The target is an anti-sigma factor antagonist from Actinospica.

Target sequence: MTPLEVQVDRDRPQAAVVTVRGEIDLTSAPRLREALIPAVEQGTTVLELSGVDFCDSSGLRVLVEAGHTARDGATSLRLAAVSPAVMQVLELVSAVEFFAMFPDVETALKD

Starting minibinder: MSNKEIKEILKKILDEIWNELNKAYIEFHEEYGKSKDPKGKAIYRAKRAVFKDMFQELLILDAEVKKIN

Folding the sequences together gives this model.
């Protein structure tokens, strides 16, 4: 089991960049939620997911909550470099098209 | 009972249902996700469709509970 690492970079004024590495599961999803929801509430947020090796429905739940939070608060959530593990859970519930997806953080920041 | 208290009770119930459904999905996927015979593949698809529907309903319920004032 790879521990979840979450880093929040707020050096840029146009967006927060949240970088996630490891496994998103029942135990680790709260750590993701605690970083991601406040970031999305504060403004445009890019979530970098290339380092996510495993994601179950606990991760799906956090991602969908974050998407709703962005819409409710008139901010934006952008997914960058979505790993196969994350893509799989989004596909399970047909949610891929509900998210703005980009190949990397640089591209997500330009939009 | 206040709306705040009702909301917290519903959140706890939803958390428990999410946890149990997640466990069931992981076990199902581990047991059936690698089947290569036609019957195993058909069972996998049918059960996966049920899990899809259940997760979608839980996502809707999460959103409804969030709206409680």
């Amino acid at each position: 089991m790879t521990p979840l690492e979450v880093q929040v970079d707020r050096d840029r004024p146009q967006a927060a960049v949240v970088t996630v590495r490891g496994e998103i599961d029942l135990t680790s999803a709260p750590r993701l939620r605690e970083a991601l929801i406040p970031a999305v509430e504060q403004g445009t947020t890019v979530l970098e997911l290339s380092g996510v090796d495993f994601c179950d429905s606990s991760g799906l739940r956090v991602l969908v909550e974050a998407g709703h939070t962005a819409r409710d608060g008139a901010t934006s959530l952008r997914l960058a470099a979505v790993s196969p593990a994350v893509m799989q859970v989004l596909e399970l519930v047909s949610a891929v098209e509900f998210f703005a997806m980009f190949p990397d953080v640089e591209t997500a920041l330009k939009d | 009972m206040s709306n705040k208290e009702i909301k917290e009770i519903l959140k706890k119930i939803l958390d428990e249902i999410w946890n149990e459904l997640n466990k069931a999905y992981i076990e199902f996927h581990e047991e059936y996700g690698k089947s290569k015979d036609p019957k195993g593949k058909a069972i996998y698809r049918a059960k996966r469709a049920v899990f899809k529907d259940m997760f979608q309903e839980l996502l809707i319920l999460d959103a409804e509970v969030k709206k409680i004032n």

All structures and binding outcomes here are computed predictions, not laboratory measurements.

## Trial 1: N22H+K66T

Does predicted binding drop after N22H+K66T?

Prediction: Yes, sharply. Binder N22, on helix 1, hydrogen-bonds to target D56 and S57, while K66, on helix 2, only grazes target T69 and D72. The variant cannot be placed confidently. Histidine may be too bulky for asparagine's hydrogen bonds, though either mutation could be responsible.

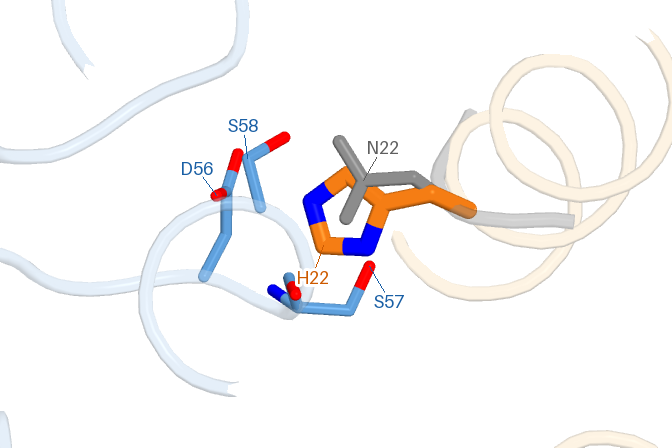
N22H overlaid on the earlier pose by target D56, S57 and S58, with the old side chain gray, the new one orange and target residues blue. These views use one predicted model apiece and draw its polar contacts as dashes; some don't hold up in repeat predictions, and the text doesn't count them.

## Trial 2: L14E+D62E

Is L14E+D62E favourable or unfavourable for predicted binding?

Prediction: Strongly unfavourable. Binder L14, on helix 1, brushes target R61, and D62, on helix 2, forms a salt bridge with it. No reliable pose remains. A longer acid might misalign the bridge, or replacing leucine with a charge might unsettle the binder's fold.

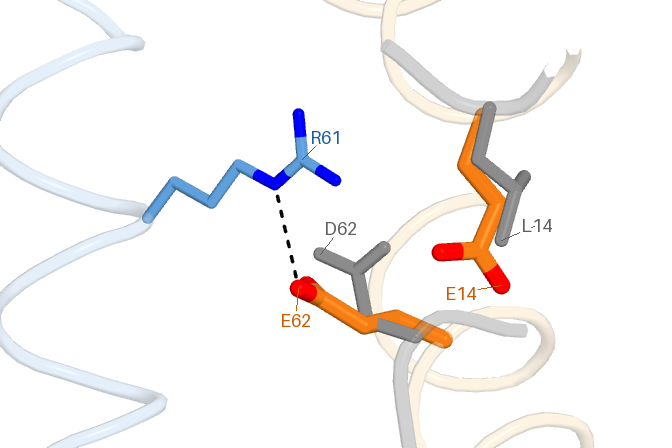
L14E and D62E beside target R61.

## Trial 3: H29M+K52R

Is H29M+K52R predicted to improve on the running best?

Prediction: Yes, an improvement. On helix 1, H29 skims target Q88, whereas M29 has no stable contact. On helix 2, R52 keeps the lysine's packing against target L92 but loses its V93 contact and S94 hydrogen bond. Binder N22 gains packing against target S57. These contacts do not clearly explain the gain, and both mutations carry forward.

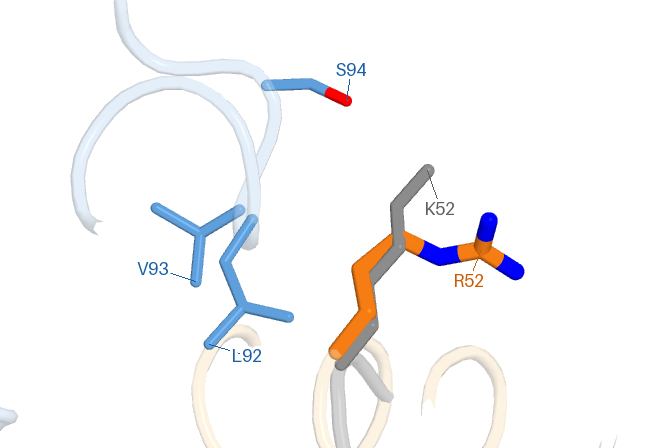
K52R beside target L92, V93 and S94.

## Trial 4: Q56L

Does Q56L improve predicted binding?

Prediction: No, it makes it much worse. Binder Q56, on helix 2, rests against target V93 and hydrogen-bonds to its backbone. Leucine's side chain cannot make that bond, which probably explains why the variant has no dependable pose.

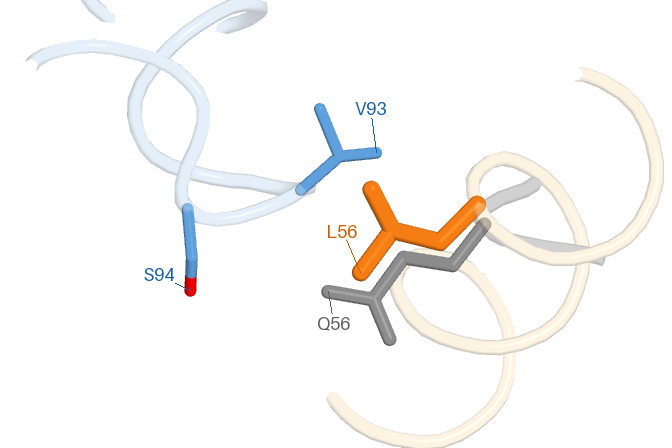
Q56L overlaid on the earlier pose by target V93 and S94.

## Trial 5: L59Y+A63D

Does predicted binding go down with L59Y+A63D?

Prediction: Yes, steeply. On helix 2, L59 nestles against target V64 and V93, while A63 has no lasting contact. The variant's placement is uncertain. Tyrosine may crowd a nonpolar patch suited to leucine, but the new acid could also contribute.

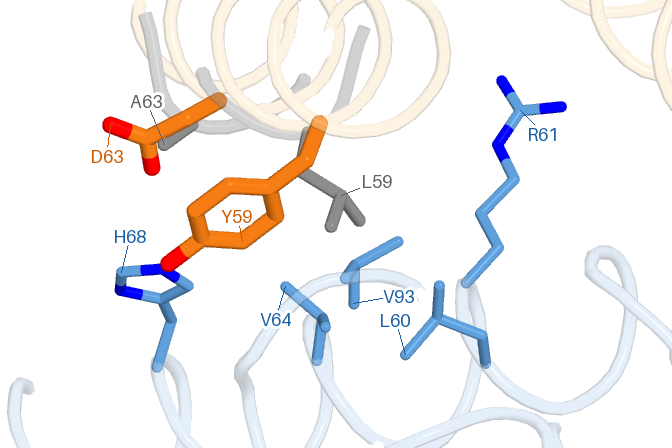
L59Y and A63D near target L60, R61, V64, H68 and V93.

## Trial 6: R48Q+A63R

Is R48Q+A63R expected to help or hinder binding?

Prediction: Neither; it looks neutral. On helix 2, R48 packs against target L92, which the shorter glutamine only brushes. Unlike alanine, R63 reaches target H68 and forms a salt bridge with D72. A loss and a gain may cancel, and neither mutation is kept.

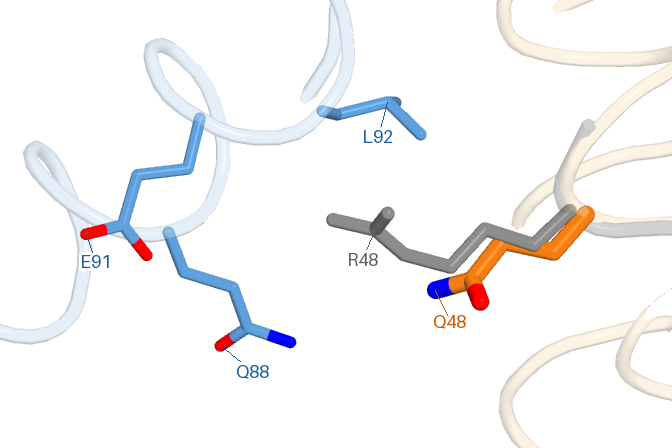
R48Q near target Q88, E91 and L92.

## Trial 7: W18D+D62W

Is W18D+D62W a predicted advance on the running best?

Prediction: No, a large step backward. Binder W18, on helix 1, lies against target S57 and R61, and D62 pairs with R61. No convincing pose survives. Aspartate lacks the broad ring and tryptophan lacks the charge, so either loss could matter.

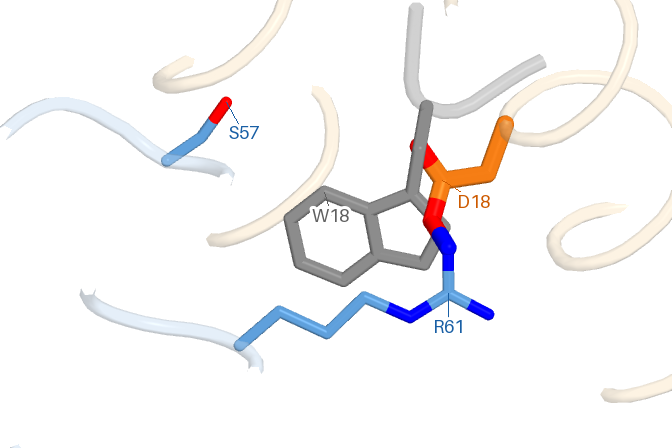
W18D beside target S57 and R61.

## Trial 8: D15E+Q56I

Does D15E+Q56I strengthen predicted binding?

Prediction: No, it weakens it greatly. Binder D15, on helix 1, also forms a salt bridge with target R61. The variant cannot be positioned reliably. Like leucine, isoleucine cannot replace Q56's bond to the target V93 backbone, which may be enough without any effect from D15E.

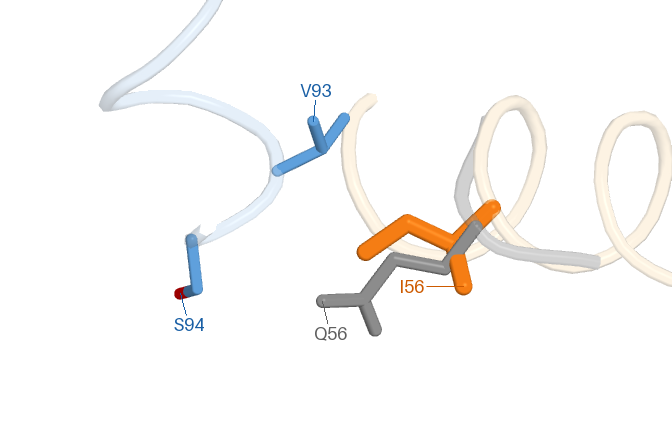
Q56I overlaid on the earlier pose by target V93 and S94.

## Trial 9: N19T+K66E

Does predicted binding fall after N19T+K66E?

Prediction: No, it stays about level. On helix 1, asparagine and threonine at 19 both just graze target L26. Binder K66 hydrogen-bonds to target T69 in the running best, whereas E66 has no persistent contact. That bond seems dispensable here. Neither mutation carries forward.

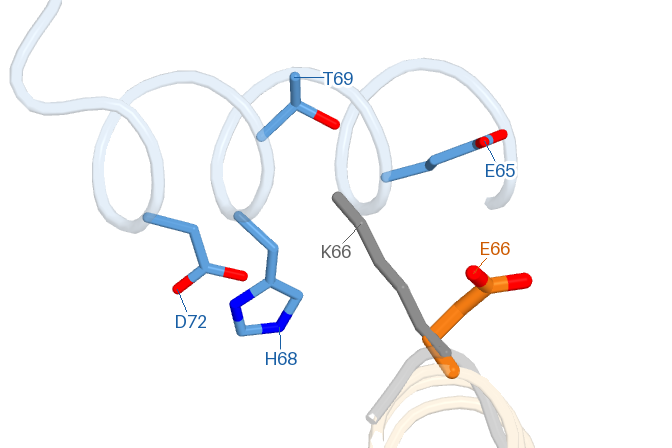
K66E near target E65, H68, T69 and D72.

## Trial 10: K66M

Is K66M favourable or unfavourable in the model?

Prediction: Strongly unfavourable. Methionine trades the hydrogen bond to target T69 for packing against E65, and binder N22 loses its packing against target S57. The variant with E66 also lacked the T69 bond, so that loss alone is a poor explanation. This polar patch may disfavour a nonpolar side chain.

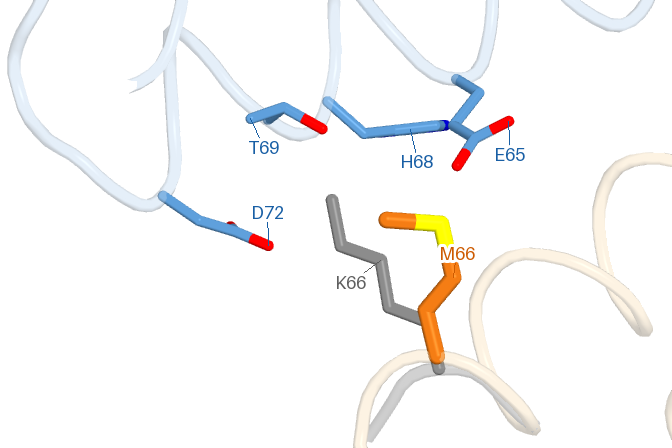
K66M near target E65, H68, T69 and D72.

## Trial 11: E31K+Q56I

Is E31K+Q56I expected to beat the running best?

Prediction: No, it falls far behind. Binder E31, on helix 1, has no regular target contact, and the variant has no trustworthy pose. Losing Q56's hydrogen bond to target V93 is the likelier cause, though the charge reversal is not tested alone.

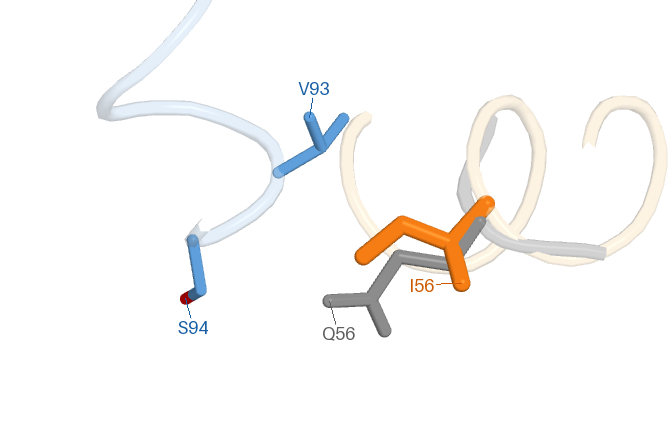
Q56I overlaid on the earlier pose by target V93 and S94.

## Trial 12: R48E

Does R48E improve modelled binding?

Prediction: No, it makes it far worse. Packing against target L92 fades to a light touch, although binder R52 gains a hydrogen bond to the L92 backbone. Glutamine gave up similar packing without an overall penalty, albeit alongside A63R. Repulsion from nearby target E91 may make glutamate the poorer fit.

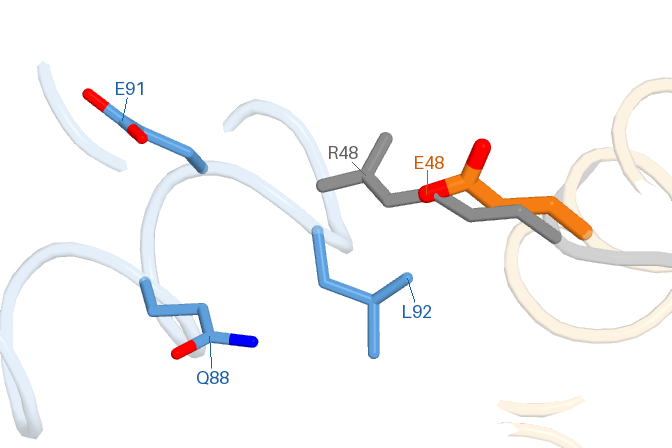
R48E near target Q88, E91 and L92.

## Trial 13: Y25W+F55Q

Does predicted binding decline with Y25W+F55Q?

Prediction: Yes, substantially. Binder Y25, on helix 1, hydrogen-bonds to target Q88 and leans on L92. F55, on helix 2, sits against target S57 and L92. The variant's pose is unresolved. Tryptophan lacks the hydroxyl and glutamine the nonpolar ring, and either change could disrupt the fit around L92.

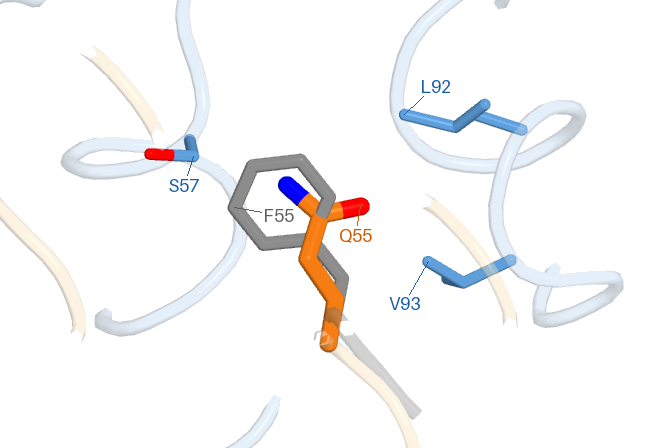
F55Q overlaid on the earlier pose by target S57, L92 and V93.

## Trial 14: D15E+D62E

Is D15E+D62E predicted to be favourable or unfavourable?

Prediction: Strongly unfavourable. Both binder aspartates form salt bridges with target R61, and lengthening them leaves no credible pose. Charge is unchanged, so side-chain reach probably matters at one or both positions.

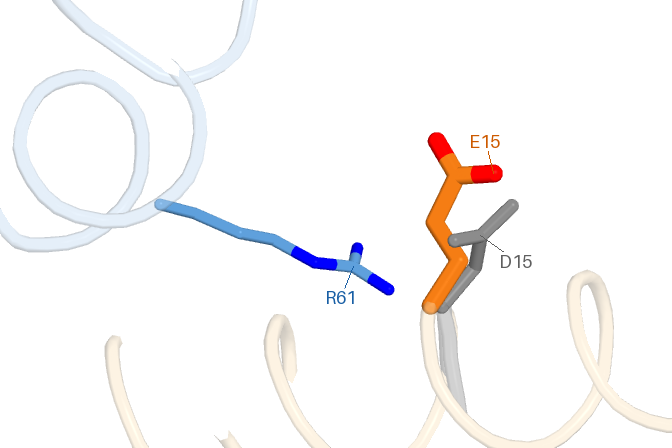
D15E overlaid on the earlier pose by target R61.

## Trial 15: I26V

Is I26V a predicted improvement on the running best?

Prediction: Yes, an improvement. On helix 1, I26 hardly meets target D56, but the smaller valine packs against it. Binder M29 now reaches target F54 and D56 too. Removing a methyl group may let the helix settle closer to this loop. I26V carries forward.

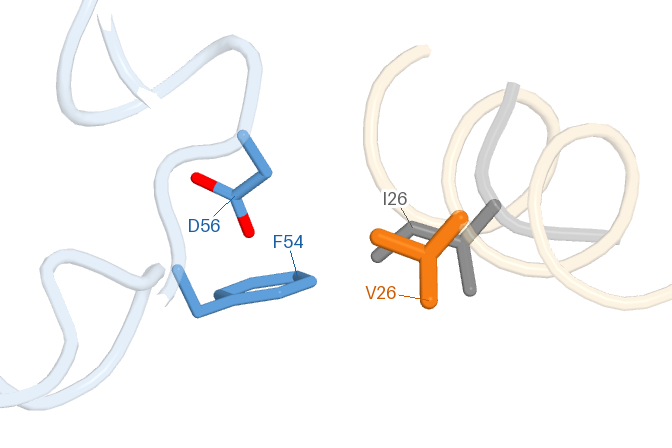
I26V beside target F54 and D56.

## Trial 16: N19E+Q56L

Does N19E+Q56L improve predicted binding?

Prediction: No, it makes it much worse. Binder N19 now packs against target L26, and Q56 still bonds to the V93 backbone. The variant cannot be placed with confidence. Q56L was already damaging alone, so little can be inferred about N19E.

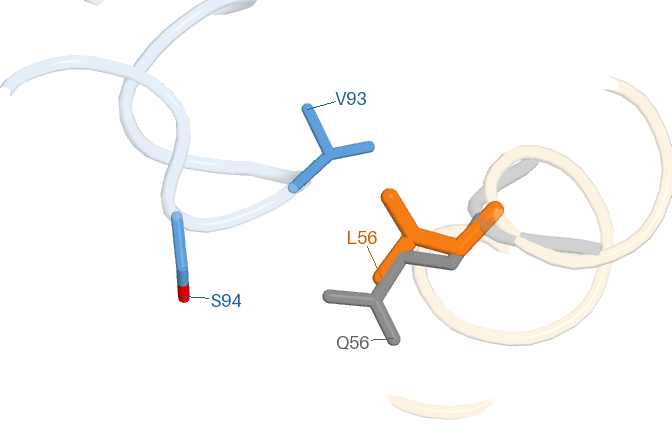
Q56L overlaid on the earlier pose by target V93 and S94.

## The resulting design

The best design overall combines I26V+H29M+K52R. It has a confidently modelled interface and is predicted to bind far better than the start.

Final sequence: MSNKEIKEILKKILDEIWNELNKAYVEFMEEYGKSKDPKGKAIYRAKRAVFRDMFQELLILDAEVKKIN

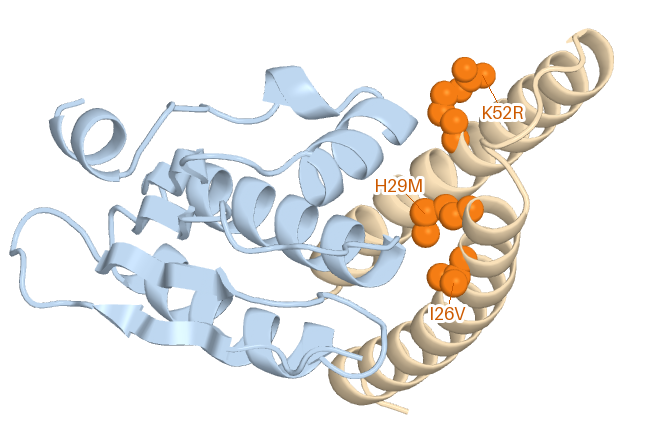
The final complex, with the target pale blue, the binder pale orange and side chains that differ from the start as orange spheres.

## What this target wants

The predictions favour short acids at binder positions 15 and 62, paired with target R61, and tryptophan at 18 lying against it. They favour asparagine at 22 for hydrogen bonds to target D56 and S57, with compact valine at 26 and methionine at 29 against the F54 and D56 loop.

Around target L92, V93 and V64, they favour binder aromatics at 25 and 55, leucine at 59, long arginines at 48 and 52, and glutamine at 56 to bond with the V93 backbone.

Single mutations give the clearest warnings: avoid leucine at 56, glutamate at 48 and methionine at 66. Paired mutations also argue, less conclusively, against isoleucine at 56, lengthening the aspartates, enlarging 22 or 59, and removing the rings at 18 or 55.